# Engineering an antibody interface with a COQ10 START domain protein

The target is a coenzyme Q-binding protein COQ10 START domain-containing protein from Gammaproteobacteria: MTAAPAVVIERMQVSRDDTRYTVAAAMTLDVPQRTAFRAATDYERLPEFNPSIVSSKRLSGRRLRSNIRLCVAFFCKQIEQVMRYGEQAPDTIAMQVVPGAGDLKDGHADWRFSADERGGTRLLFDAEIEPAFWVPPLIGPYLIARELRRQAQVTAESIERLADDYDKDDSTAD

The starting binder is an antibody Fv: VH: QITLKESGPTLVKPTQTLTLTCTVSGFSLTDYRVHWIRQPPGKALEWLGVIRISGRVRYNAAFMSRLTITKDNSKNQVVLTMNNMDPVDTATYYCARSIRKGLSFDYWGQGTLVTVSS VL: DIQMTQSPSSLSASVGDRVTITCKASQDIYKKLAWYQQKPGKAPKLLIYDASNRHTGVPDRFSGSGYGTDFTFTISSLQPEDIATYFCQQHLFLPATFGQGTKLEIK

The site centers on the target's helical stretch from R150 to D165. Heavy-chain arginines face its acidic residues and the loop residue D30, while the light chain covers P51 and V154. Antibody residues carry the prefix H: or L: and are numbered sequentially along each chain; unprefixed residues belong to the target.

All structures and binding effects here are computed, and no binder was made or assayed. Each mutant is compared with its parent, the best design up to that point.

## CDR-H3 and its neighbors

The double mutant H:I53V/H:L103Y is predicted to bind better and becomes the parent. The tyrosine in CDR-H3 rests against R161, as leucine did, and adds a hydrogen bond to E157. In CDR-H2, the shorter valine only brushes D164, which now pairs with H:R52. Tyrosine's ring and hydroxyl plausibly suit this charged surface, but neither mutation can be credited alone.

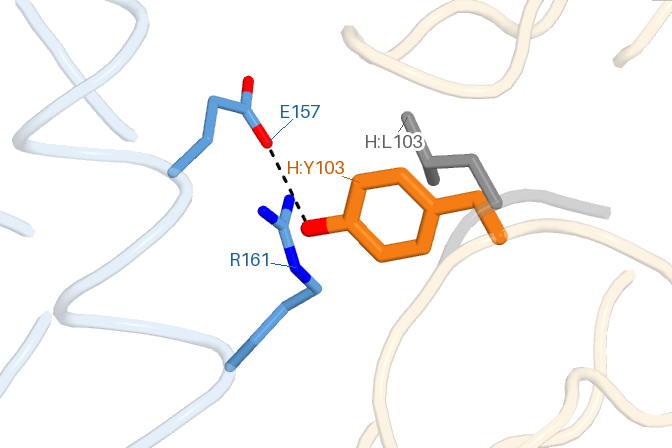
H:L103Y beside E157 and R161, with the old side chain gray, the new one orange and target residues blue. Dashes in these pictures mark polar contacts in a single prediction; a bond that most other predictions lack is treated as absent in the text.

With H:R100H, computed binding goes down. Histidine hydrogen-bonds to K168 and relieves the close approach of two positive charges, but gives up arginine's salt bridge to D165. That bridge appears to be worth more, and the arginine stays.

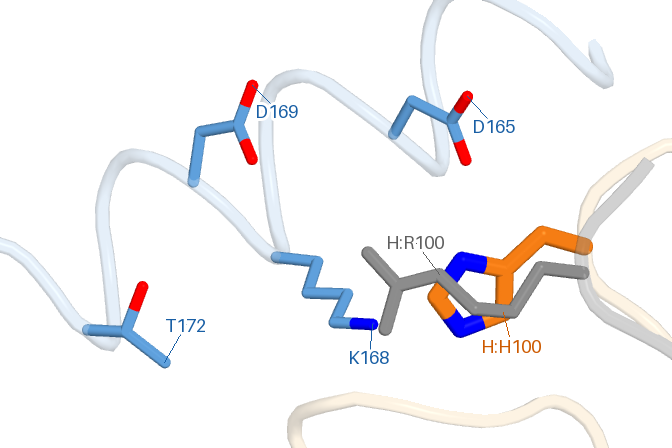
H:R100H with target residues D165, K168, D169 and T172.

H:G102S is predicted to be helpful and is carried forward. Serine, like glycine, only grazes R161, although H:R33 now packs against that residue. The direct contacts explain little; serine may restrict the loop to a favorable shape.

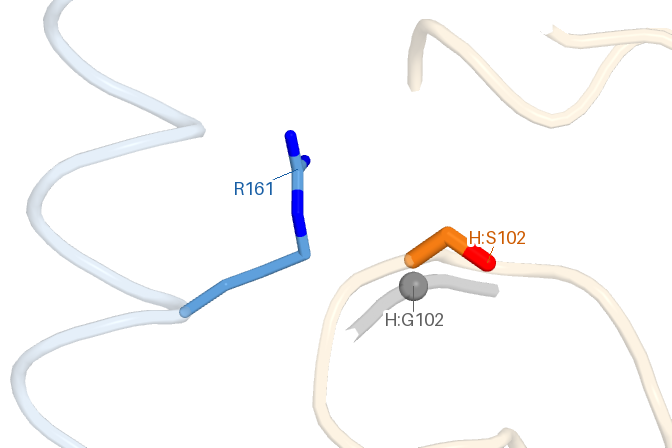
H:G102S next to target residue R161.

Predicted binding is weaker for H:K101W/L:K32I, so the pair is set aside. Tryptophan keeps the backbone hydrogen bond to R161 but loses lysine's salt bridge to E48 and its packing against E48 and F49. In CDR-L1, isoleucine fails to maintain the contact with P51. Either mutation could be responsible.

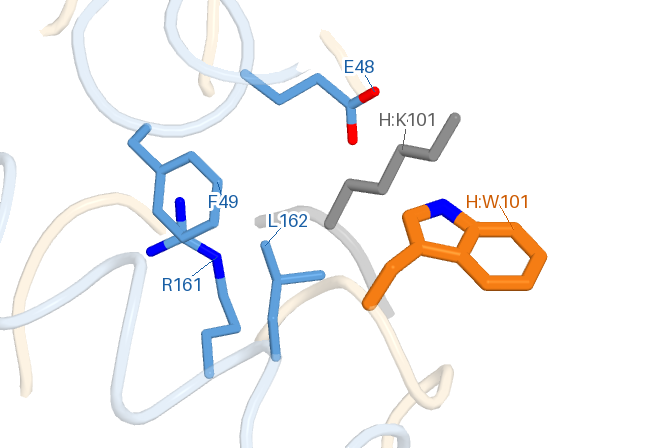
H:K101W among target residues E48, F49, R161 and L162.

L:K32Y leaves computed binding about the same, and the parent is retained. Tyrosine lies against P51 just as lysine does. Changes elsewhere may cancel out: H:R52, for example, trades a salt bridge with D30 for one with E160.

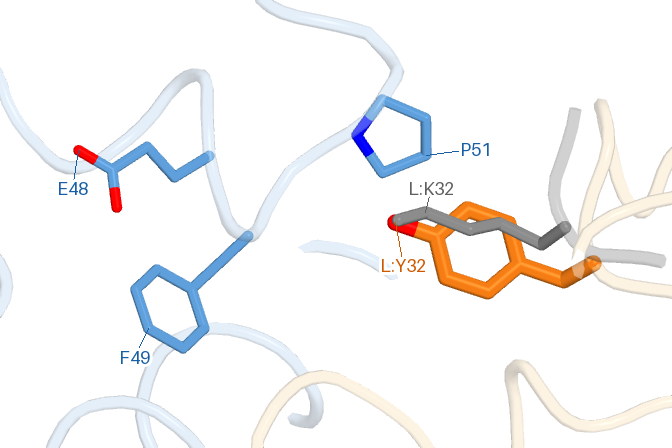
L:K32Y near target residues E48, F49 and P51.

## The acidic patch and the light-chain aromatics

H:R52H/H:S54T is predicted to destabilize the complex greatly. In the parent, H:R52 forms salt bridges with D30 and D164 and hydrogen-bonds to the D30 backbone. Histidine replaces these with a hydrogen bond to E160, while threonine adds packing against D167. A short, mostly neutral side chain probably cannot span the acidic patch, though the threonine may share the blame.

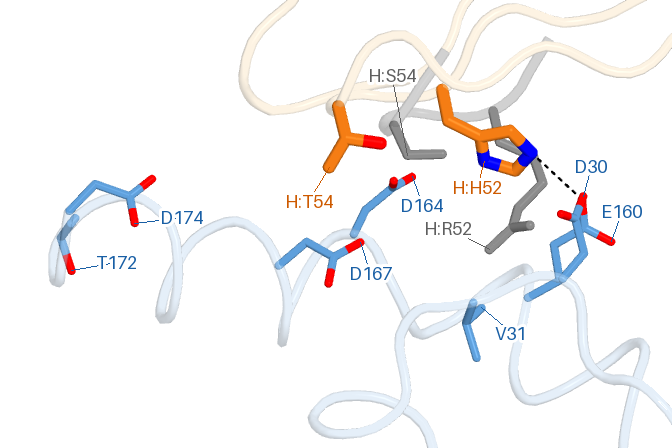
H:R52H/H:S54T with target residues including D30, E160, D164 and D167.

The mutant H:R52K/L:F93R is predicted to bind far worse. No reliable complex emerges, so its new contacts are unknown. Lysine keeps the charge near D30 and D164 but lacks arginine's broad hydrogen-bonding group. In CDR-L3, a ring that lay against R150, Q153 and V154 becomes a positive charge, which R150 might repel.

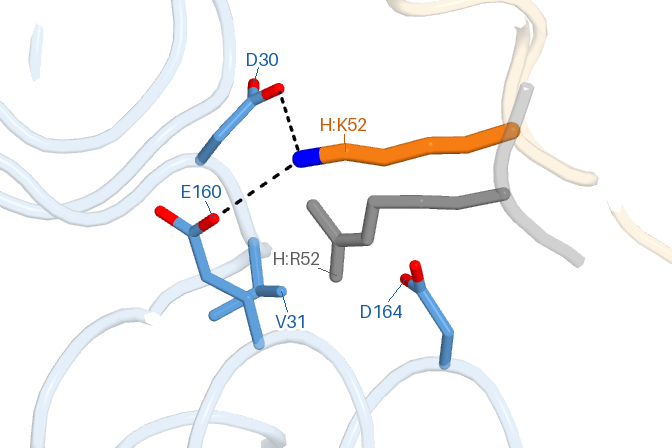
H:R52K with target residues D30, V31, E160 and D164.

For H:S102R/L:Y30D, computed binding falls sharply, again without a dependable binding geometry. The parent's L:Y30 covers P51 and S52 and hydrogen-bonds to R150 and Q151, a reach that aspartate is unlikely to match. Arginine at H:102 could also bring unwelcome bulk and charge near R161.

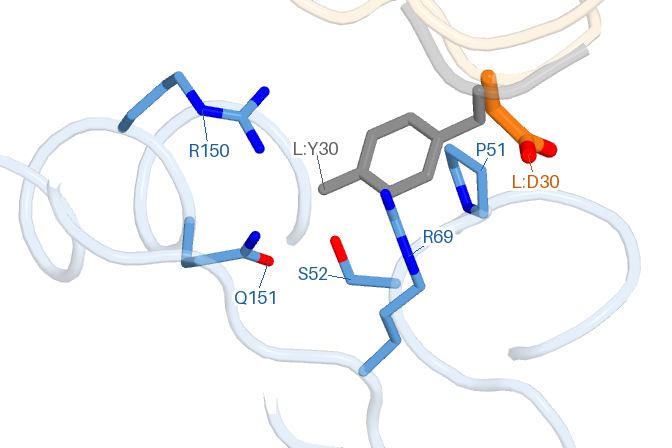
L:Y30D with target residues P51, S52, R69, R150 and Q151.

H:R33K/L:F93Y makes predicted binding much weaker. In CDR-H1, arginine packs against R161 and pairs with D164, whereas lysine scarcely reaches D164. The tyrosine keeps Q153 and V154 but exchanges R150 for E157. Both substitutions look conservative, yet both alter contacts, and this mutant cannot separate their costs.

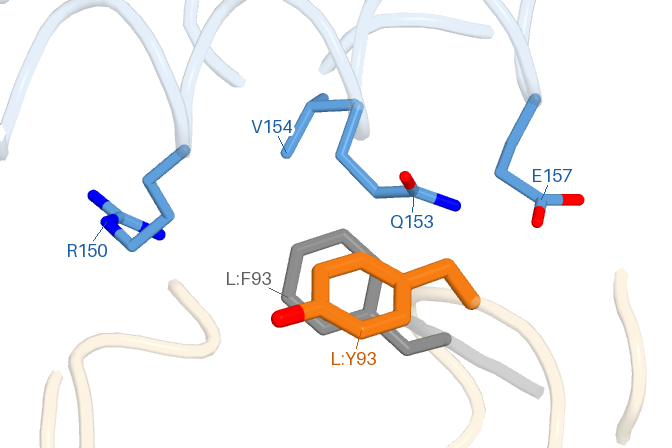
L:F93Y beside target residues R150, Q153, V154 and E157.

The combination H:Y103H/L:F93K is predicted to be very harmful, and the antibody cannot be placed reliably on the target. It removes a tyrosine that packs against and hydrogen-bonds to R161, along with the phenyl ring over V154. Lost aromatic packing is a reasonable, unproven explanation. None of the double mutants in this section replaces the parent.

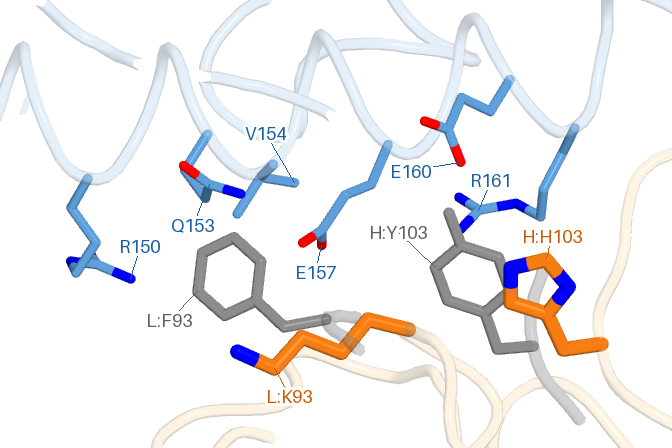
H:Y103H/L:F93K with target residues including R150, V154, E157 and R161.

## The CDR3 loops around E157 and R161

L:L94Q is predicted to bind worse and is not kept. Glutamine preserves the backbone hydrogen bond to E157 and adds packing there. Across the interface, however, H:K101 and H:Y103 lose their hydrogen bonds to R161, suggesting that a polar residue here disturbs CDR-H3.

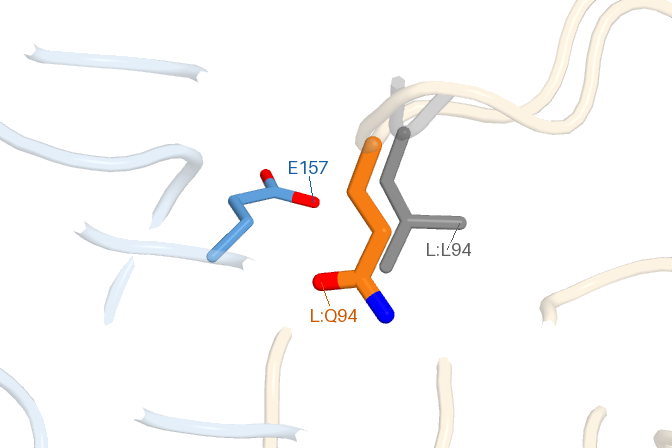
L:L94Q next to target residue E157.

With H:K101G, computed binding goes up, and this mutant becomes the parent. Glycine gives up lysine's contacts with E48 and F49 and the backbone hydrogen bond to R161, leaving only a light touch on R161 and L162. Meanwhile H:R33 gains a hydrogen bond to the R161 backbone, H:Y103 packs against E157, and H:R52 switches a salt bridge from D164 to E160. Removing the side chain may let the surrounding loops settle more favorably on the helix.

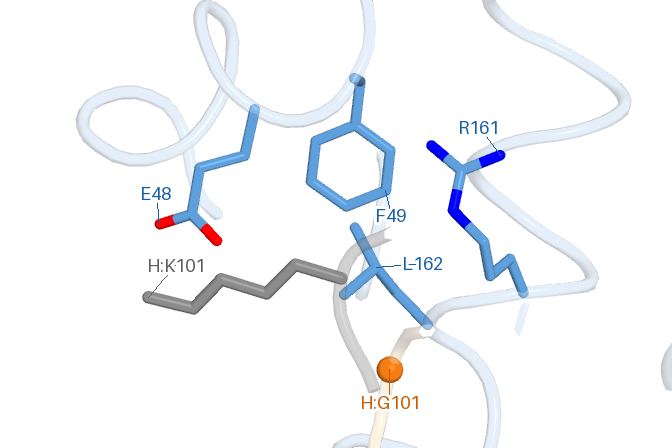
H:K101G among target residues E48, F49, R161 and L162.

Made alone in this parent, L:F93Y is predicted to destabilize the complex, so phenylalanine stays. The original ring contacts Q153, V154 and E157, but tyrosine retains only E157, and H:Y103 loses its hold on that glutamate. The added hydroxyl seems to shift the ring along the helix.

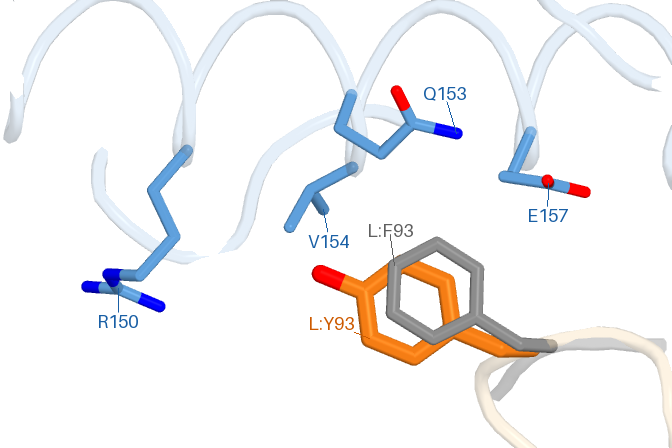
L:F93Y with target residues R150, Q153, V154 and E157.

## The CDR-H2 rim and CDR-L3

H:S54A is predicted to be harmless, but offers no clear gain and is not adopted. Serine and alanine both make only glancing contact with D167, so the hydroxyl probably contributes little.

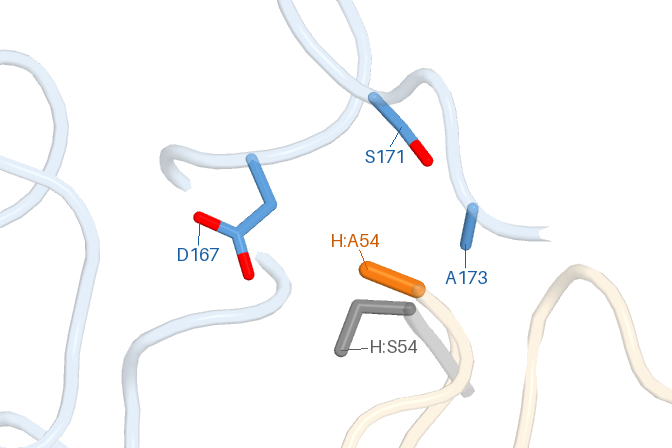
H:S54A near target residues D167, S171 and A173.

Predicted binding is far weaker with H:R56M, and the parent stands. Methionine packs broadly against D30, V31 and the R118–G120 segment, but loses arginine's salt bridge to D30 and hydrogen bond to the G119 backbone. Wider nonpolar contact appears to be a poor substitute for these polar interactions, even though H:R58 takes up a bridge to D30.

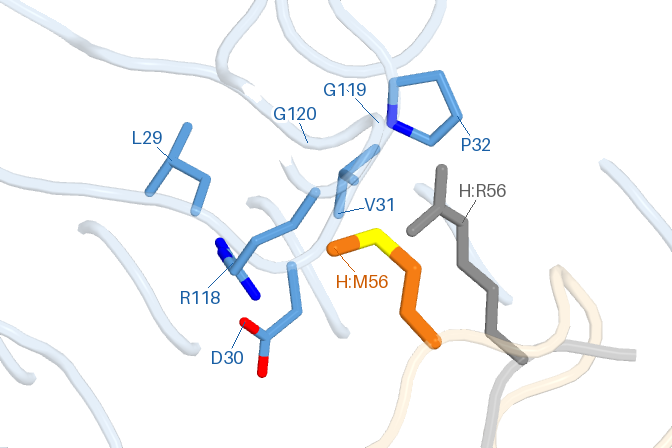
H:R56M with target residues including D30, V31, R118, G119 and G120.

L:L94N lowers computed binding and is discarded. Leucine barely meets E157 in this parent, while asparagine hydrogen-bonds to R161 and the P5 backbone. However, H:R58 and H:Y103 both lose their contacts with E157. As with glutamine, a local gain seems to come at the heavy chain's expense.

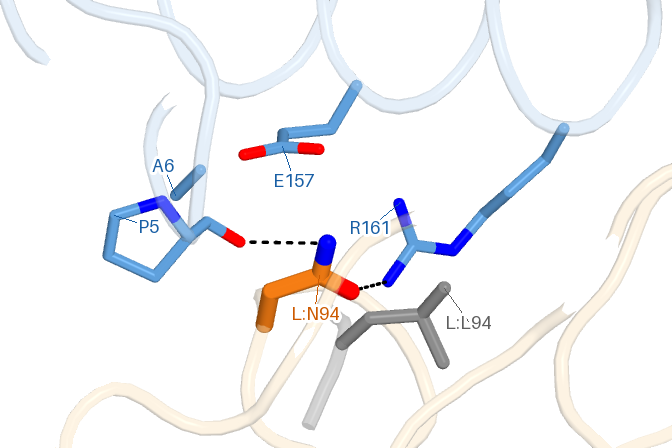
L:L94N among target residues P5, A6, E157 and R161.

## The whole interface

The best design carries H:I53V/H:K101G/H:G102S/H:L103Y. It is predicted to bind far better than the starting antibody, and its interface is modelled with confidence.

Its sequence is: VH: QITLKESGPTLVKPTQTLTLTCTVSGFSLTDYRVHWIRQPPGKALEWLGVIRVSGRVRYNAAFMSRLTITKDNSKNQVVLTMNNMDPVDTATYYCARSIRGSYSFDYWGQGTLVTVSS VL: DIQMTQSPSSLSASVGDRVTITCKASQDIYKKLAWYQQKPGKAPKLLIYDASNRHTGVPDRFSGSGYGTDFTFTISSLQPEDIATYFCQQHLFLPATFGQGTKLEIK

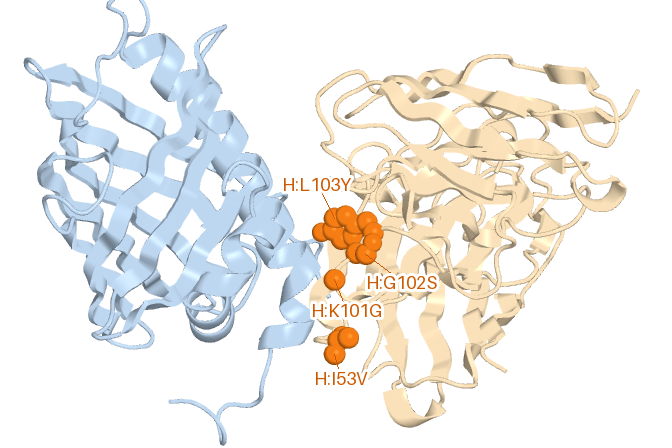
The final complex, with the target pale blue, the binder pale orange and side chains that differ from the start as orange spheres.

The predictions favor arginines facing the target's acids: H:R33 at D164, H:R52 at D30 and E160, H:R56 at D30, H:R58 at E157 and E160, and H:R100 at D165. Single mutations support this for H:R56 and H:R100. The evidence for H:R33 and H:R52 comes from double mutants, and that for H:R58 from contacts alone.

They also favor aromatic rings along the helix, with H:Y103 over E157 and R161, L:Y30 between P51 and R150, and L:F93 on Q153, V154 and E157. Only the preference for phenylalanine over tyrosine at L:93 is isolated. Next to R161, small residues fare best, with glycine at H:101 and serine at H:102, while H:54 tolerates alanine and L:32 tolerates tyrosine.

The changes to avoid, by these predictions, are shortening or neutralizing the arginines, replacing the light-chain rings with charges, and putting an amide side chain in place of L:L94. A new contact should always be weighed against what it displaces around D30, E157 and R161.